# Reading a minibinder interface on an ANTAR domain protein

The target is an ANTAR domain-containing protein from Mycobacteriaceae, or possibly one domain of it.

Target sequence: MTTPSRREDPSSRRMIDLATGMLMGLRGCSERDAFDDLVKAVHETGIGPAALATALVHLVGGERDGVPHQTEAALVWGHLLPARVASAAVAE

Its site is mostly helical. Target I16, F35, V39, V42 and P49 offer nonpolar surface, alongside the polar S11, S12, R13, D36 and H43. The binder, a 91-residue minibinder, faces this site with its beta strands.

Starting binder: MSIFEQFVERIVNRIKELDPEFRVKVVADEGENDGVAVFYVFKGDKKYVYYLTLEIEDGVATLHLIPAQGYNEELDKLIAKLEKFFKAIEQ

Backbone model:
Amino acid sequence: MTTPSRREDPSSRRMIDLATGMLMGLRGCSERDAFDDLVKAVHETGIGPAALATALVHLVGGERDGVPHQTEAALVWGHLLPARVASAAVAE
Amino acid sequence: MSIFEQFVERIVNRIKELDPEFRVKVVADEGENDGVAVFYVFKGDKKYVYYLTLEIEDGVATLHLIPAQGYNEELDKLIAKLEKFFKAIEQ
Repeated sequence: MTTPSRREDPSSRRMIDLATGMLMGLRGCSERDAFDDLVKAVHETGIGPAALATALVHLVGGERDGVPHQTEAALVWGHLLPARVASAAVAE
Repeated sequence: MSIFEQFVERIVNRIKELDPEFRVKVVADEGENDGVAVFYVFKGDKKYVYYLTLEIEDGVATLHLIPAQGYNEELDKLIAKLEKFFKAIEQ
């Protein structure tokens, strides 16, 4: 037996959906506006949409390490988060 | 070059063929059993965005290629035709 008998949902699409939902809540905006925000961030950073979405999900959850691109996600969206999570984005 | 990368390349080439003034930027990531890409298509000050997902489950590929932002009739028709073609291959 060389292959798994069951496969989980693809993590990429799940993470993008979660990130979109989180941005809807953070910005108080439509799903389309939230997805457009993610798309803009992908364009500006050059980071893949699944990787950047994953970083946002962990940033919102308060996770500070073990996930690539958390610094970039904080630079893009840190201003939307509660003060305890956004402190790294305020240099002045 | 992976199947996902081949799909991405074919999509970019078809967009440029449709209109040489289109500028296309792609940002993508690919996992073991999936891939996602965002296509940013620019002409002048207009922007159109398309979103590709590819998922592989038990050797069966499932692909979606959909408009995400903006409206351009010719582009949207091309993208729909490409998705239909790609889905026929996965059948």

All structures here are predicted, and every verdict on binding comes from scoring their interfaces rather than from measurement. Each candidate makes replacements in the baseline, the best binder so far, and they carry forward only if it comes out ahead.

## 1. V36A

Binder V36, on strand 2, rests against target S12, I16, P49 and A50. With alanine, the candidate comes out ahead in the prediction and becomes the baseline. A36 only grazes the target, while binder D34 gains contact with target S11. The smaller side chain may let the strand settle more comfortably.

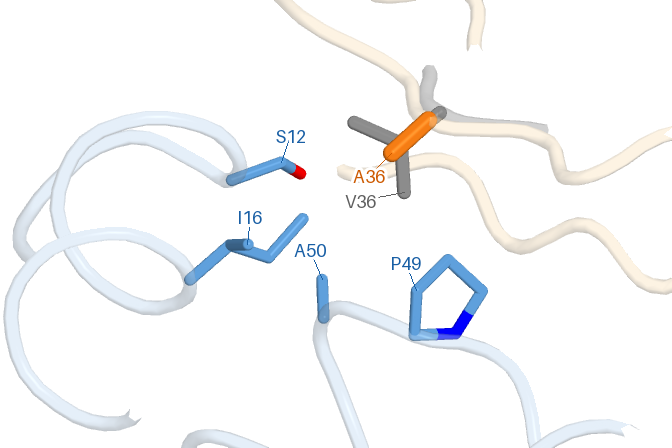
V36A beside target S12, I16, P49 and A50, with the old side chain gray, the new one orange and target residues blue. The close-ups each come from a single predicted structure, whose polar contacts are dashed; some don't hold up in repeat predictions, and the text doesn't count them.

## 2. E55D and H64Y

Binder E55 hydrogen-bonds to target S11 and binder H64 to target R13, and both lie against that arginine. The prediction is essentially unchanged. D55 bonds to the target S12 backbone instead, and Y64 touches R13 without bonding, suggesting that these polar contacts are adaptable.

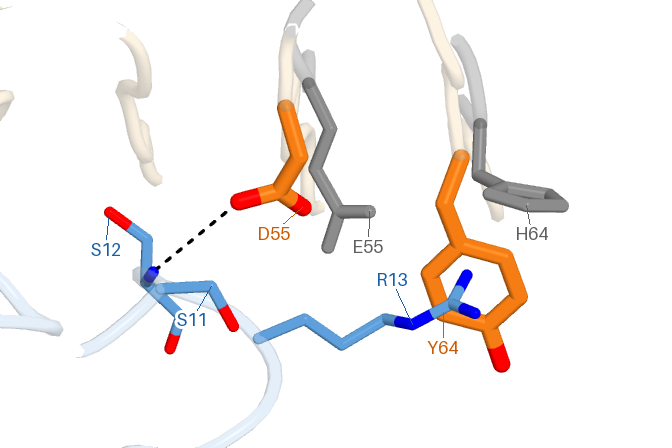
E55D and H64Y with target S11, S12 and R13.

## 3. Q69E

On strand 4, binder Q69 brushes target D36 and V39. This candidate falls far behind in the prediction. Glutamate puts a negative charge beside D36, so repulsion is the likely cause. Binder K25 also loses its hydrogen bond to the target H43 backbone.

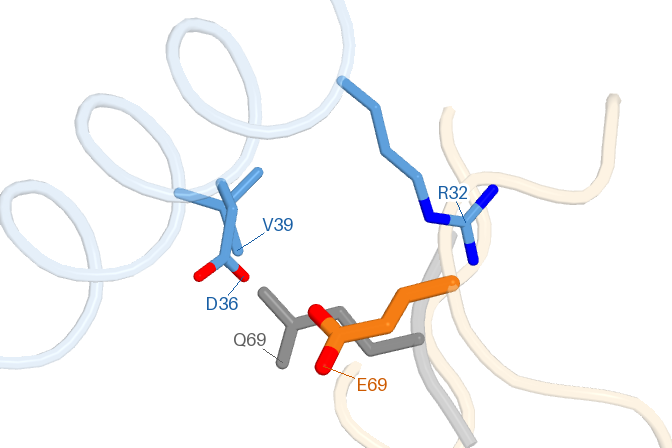
Q69E with target R32, D36 and V39.

## 4. A28V

Binder A28, on strand 1, lightly touches target G48 and P49. The prediction puts valine far behind. V28 only skims G48, while binder K25 loses its bond to target H43 and binder V27 loses contact with target G46. The branched side chain may displace the strand, disturbing its neighbors.

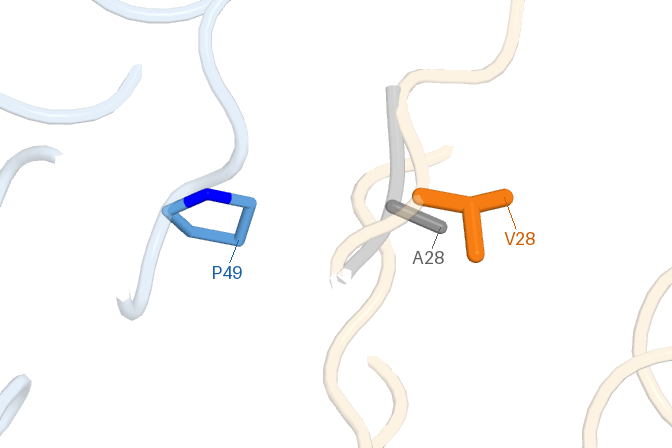
A28V with target P49.

## 5. V38F and Y51I

Binder V38, on strand 2, meets target P49; binder Y51, on strand 3, meets target I16 and F35. Together the replacements come out ahead in the prediction, and both carry forward. F38 spans target F35, V39, V42 and P49, whereas I51 keeps only F35. Broader nonpolar coverage is a plausible reason, though this candidate cannot separate the two replacements.

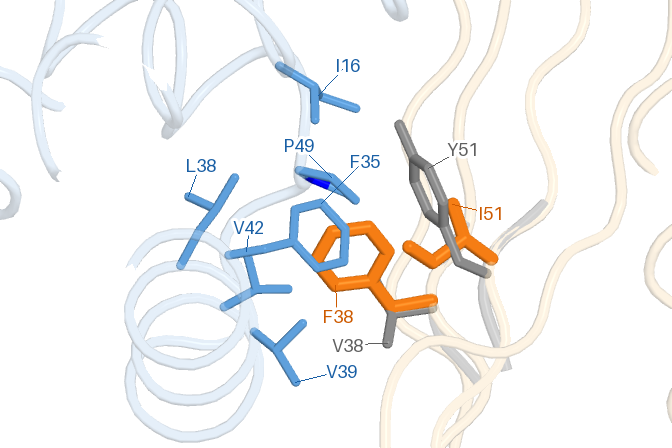
V38F and Y51I with target I16, F35, L38, V39, V42 and P49.

## 6. D29N and D34F

Binder D29, on strand 1, hydrogen-bonds to the backbone of target A50 and A51, while binder D34 bonds to target S12. The pair lands far behind in the prediction, with no reliable placement on the target. Aspartate suits the exposed backbone NH groups near a helix's start, so losing its charge may hurt, as may putting a bulky ring beside S12.

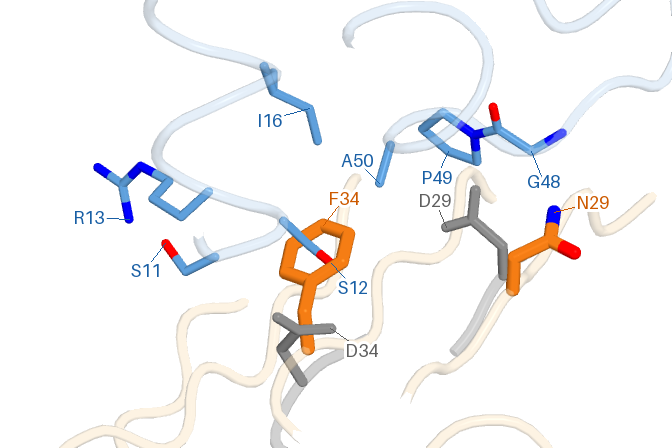
D29N and D34F overlaid on the baseline pose, near target S11, S12, G48 and A50.

## 7. I51Y

Binder I51 contacts only target F35. Restoring tyrosine moves the candidate ahead in the prediction, making it the baseline. Y51 reaches target I16 again and binder T53 meets target R13, although binder D34 loses some contact with target S12. The ring probably fills this space better. Since only V38F now separates the baseline from candidate 1, phenylalanine accounts for the earlier gain.

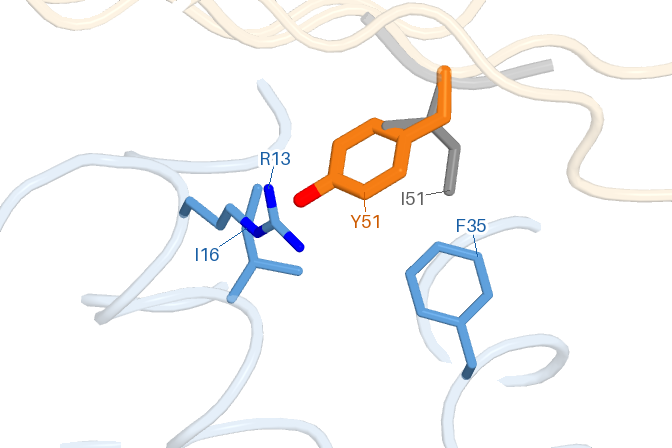
I51Y with target R13, I16 and F35.

## 8. E55Y

Binder E55, on strand 3, touches and hydrogen-bonds to target S11. Tyrosine comes out about level in the prediction. Y55 makes no lasting target contact, but binder D34 recovers its contacts with target S12, perhaps offsetting the loss.

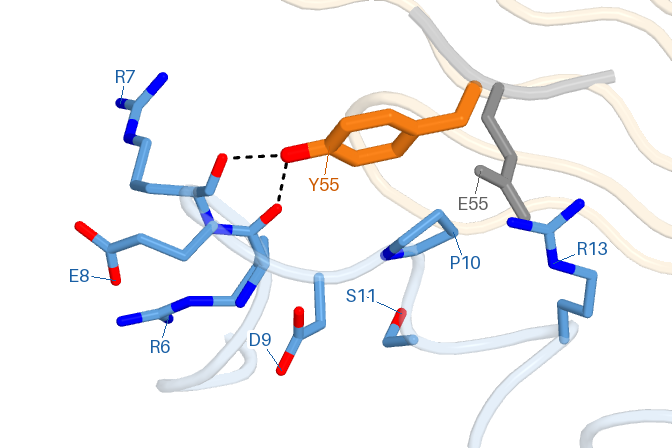
E55Y with target R6 through S11, and R13.

## 9. D29L and N33W

Binder D29 bonds to the target A50 and A51 backbone, while binder N33, in a loop, has no consistent partner. The candidate drops far behind in the prediction, and its pose is uncertain. Leucine's side chain cannot accept hydrogen bonds, a likely cost, though tryptophan may contribute.

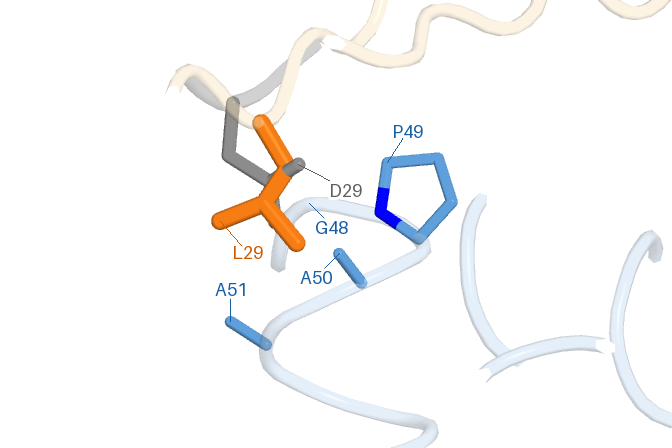
D29L overlaid on the baseline pose, near target G48, P49, A50 and A51.

## 10. F38W and Y40S

Binder F38 covers the nonpolar patch around target V39, and binder Y40 lies against target V39 and H43, hydrogen-bonding to their backbone. In the prediction this pair trails far behind. No trustworthy pose emerges. Tryptophan may be too large, serine too short, or both.

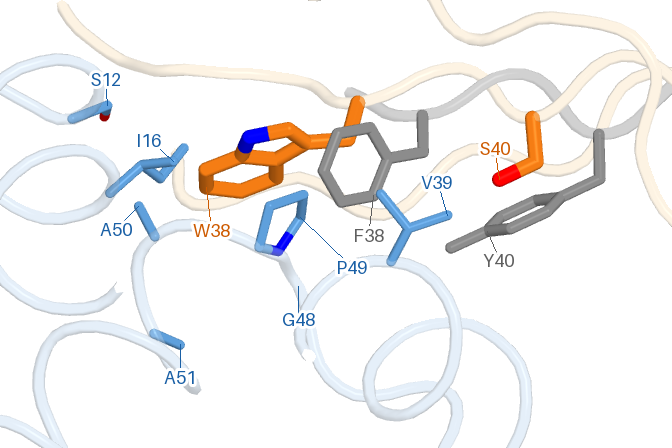
F38W and Y40S overlaid on the baseline pose, near target S12, I16, V39 and P49.

## 11. Y51M and A68V

Binder Y51 sits against target I16 and F35, while binder A68 grazes target F35 and D36. The predicted result is roughly a tie. M51 loses I16 but keeps F35, which V68 now also presses against, and binder E55 gains contacts with target R13. These gains may compensate for the missing ring.

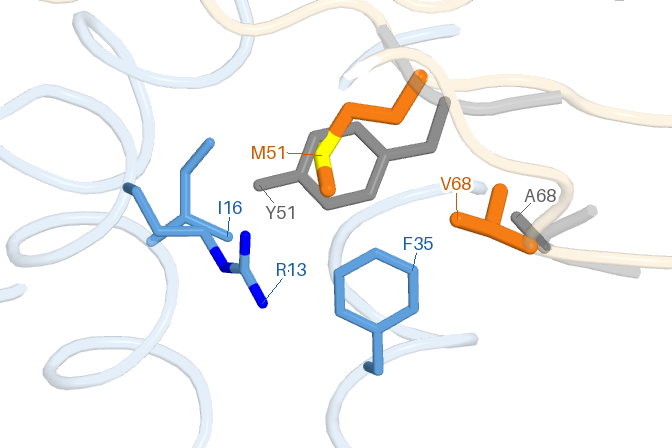
Y51M and A68V with target R13, I16 and F35.

## 12. D34S and E90L

Binder D34, on strand 2, hydrogen-bonds to target S12; binder E90, on helix 2, has no stable target contact. This candidate comes out ahead in the prediction, and both replacements join the baseline. S34 bonds to both the side chain and backbone of S12 and touches target S11, while L90 stays off the interface. A snug fit for serine is the likelier explanation, but neither replacement is tested alone.

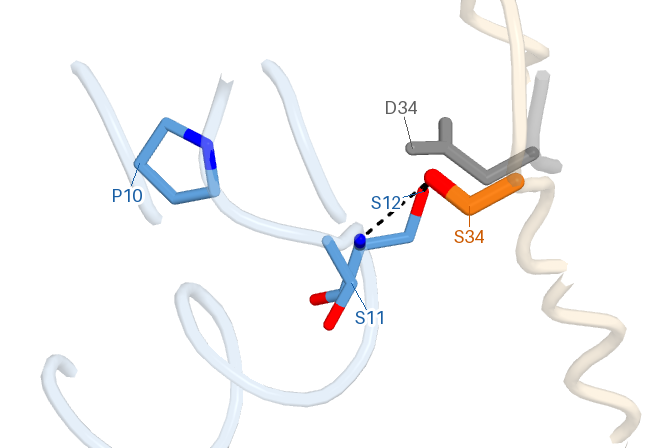
D34S with target P10, S11 and S12.

## 13. I66P

Binder I66 lies on strand 4 without persistent target contact. Proline comes out behind in the prediction. It too stays off the target, but binder Y51, E55 and Q69 lose interactions with target I16, S11 and D36, respectively, while new contacts form with target S12 and L38. Lacking a backbone NH, proline probably distorts the sheet.

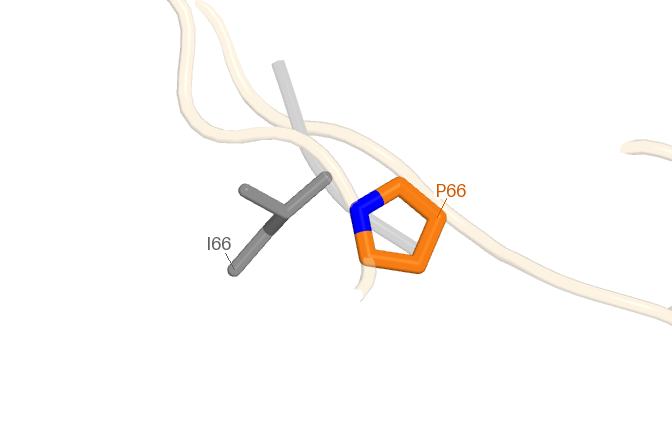
I66P, with the old binder overlaid on the new pose and no target residue close enough to draw.

## 14. Y40A and Y51W

Binder Y40 engages target V39 and H43, and binder Y51 engages target I16 and F35. The prediction leaves this candidate far behind, without a dependable pose. Alanine removes both ring and hydroxyl, while tryptophan may crowd its site; either could be responsible.

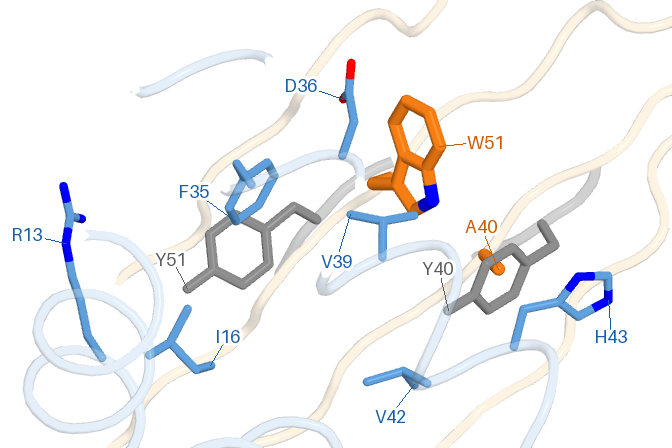
Y40A and Y51W overlaid on the baseline pose, near target I16, F35, V39 and H43.

## 15. K81E

Binder K81, on helix 2, has no regular contact with the target. Reversing its charge leaves the prediction about even. E81 finds no target partner either, which probably explains the indifference.

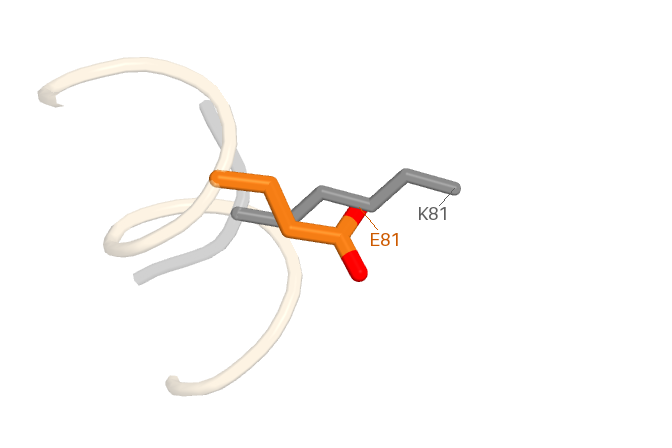
K81E, with no target residue close enough to draw.

## 16. V8I and H64T

Binder V8, on helix 1, is off the interface, while binder H64, on strand 4, touches and bonds to target R13. The candidate keeps pace with the baseline in the prediction. I8 remains uninvolved and T64 only brushes R13, so that hydrogen bond appears dispensable.

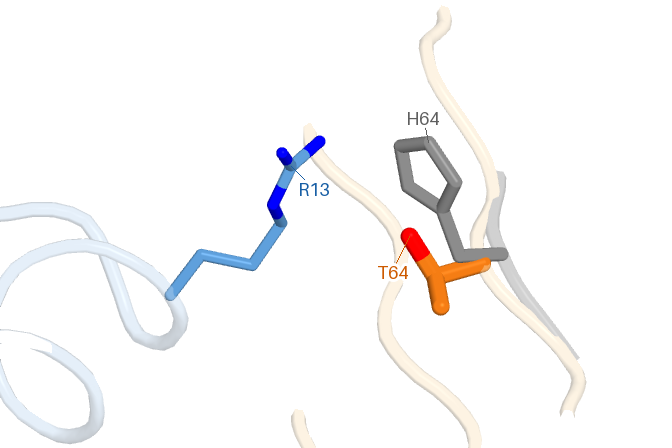
H64T with target R13.

## 17. L18K and H64E

Binder L18, on helix 1, lacks a steady target partner, and binder H64 bonds to target R13. Again the prediction hardly moves. K18 stays off the interface; E64 forms a salt bridge with R13, which loses contact with binder T53. An exposed salt bridge may barely repay the cost of shedding water.

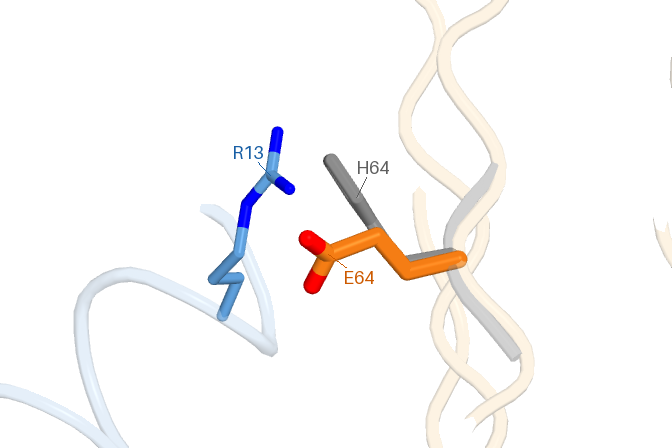
H64E with target R13.

## 18. Y40S and K47L

Binder Y40 bonds to the backbone of target V39 and H43, and binder K47, on strand 3, grazes that histidine. The pair finishes far behind in the prediction. S40 touches and bonds to H43 but loses V39 and the backbone bonds, L47 has no lasting contact, and binder Q69 loses its bond to target D36. Losing tyrosine's reach is the likely cost, though K47L may share the blame.

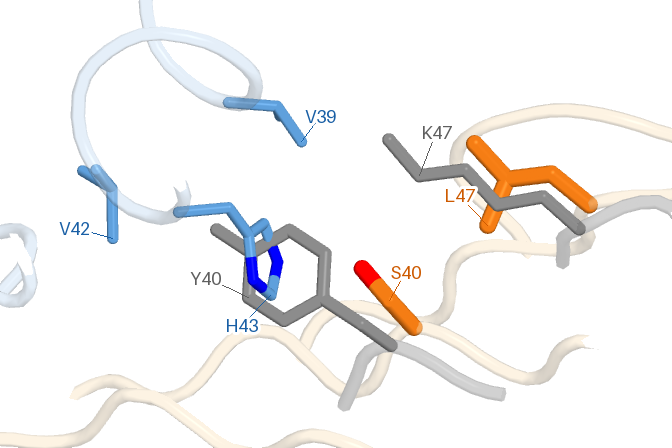
Y40S and K47L with target V39, V42 and H43.

## 19. D29H and K47V

Binder D29 nestles against target G48 and bonds to the target A50 and A51 backbone, while binder K47 skims target H43. This candidate comes out far behind in the prediction, with no convincing pose. Histidine probably cannot reproduce aspartate's fit at the helix start, although its effect is not isolated.

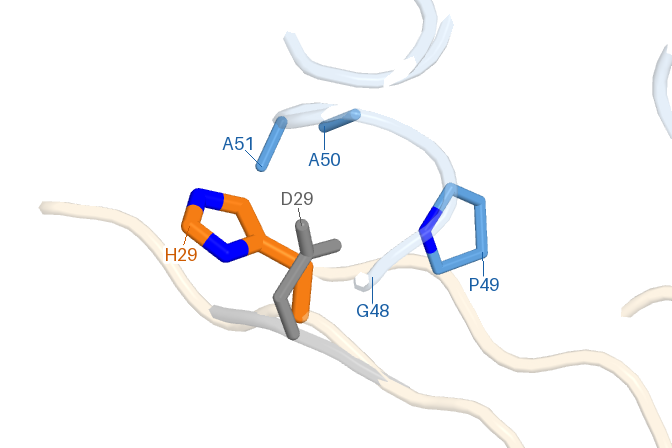
D29H overlaid on the baseline pose, near target G48, P49, A50 and A51.

## What this target wants from a binder

Candidate 12 is the overall best, far ahead of the start in the prediction. It carries D34S, V36A, V38F and E90L, and its interface is modelled with confidence.

Final binder: MSIFEQFVERIVNRIKELDPEFRVKVVADEGENSGAAFFYVFKGDKKYVYYLTLEIEDGVATLHLIPAQGYNEELDKLIAKLEKFFKAILQ

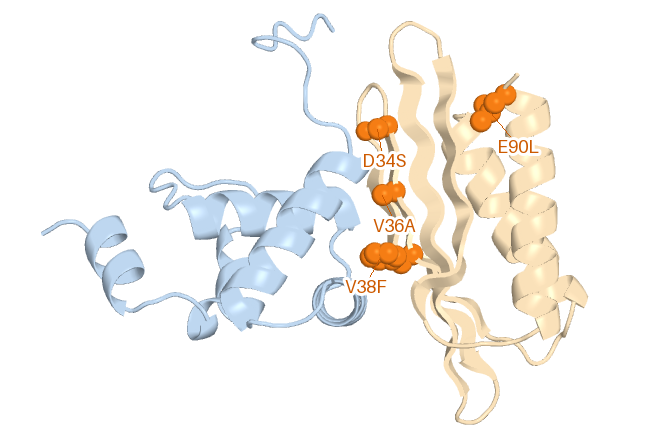
The final complex, with the target pale blue, the binder pale orange and side chains that differ from the start as orange spheres.

The predictions favor an aromatic center on the binder: F38 across target F35, V39, V42 and P49, Y40 reaching the backbone of target V39 and H43, and Y51 against target I16 and F35. At position 51, isoleucine does less well, while methionine holds level when paired with A68V.

Around that center, they favor aspartate at binder position 29 facing the target A50 and A51 backbone, a small alanine at 36, and probably serine at 34 beside target S12. The evidence for positions 29, 34 and 40 comes entirely from paired replacements. Binder positions 55 and 64 tolerate varied side chains.

The predictions argue against removing binder D29 or Y40, placing a negative charge at binder position 69 beside target D36, enlarging binder A28 to valine, or interrupting strand 4 with proline.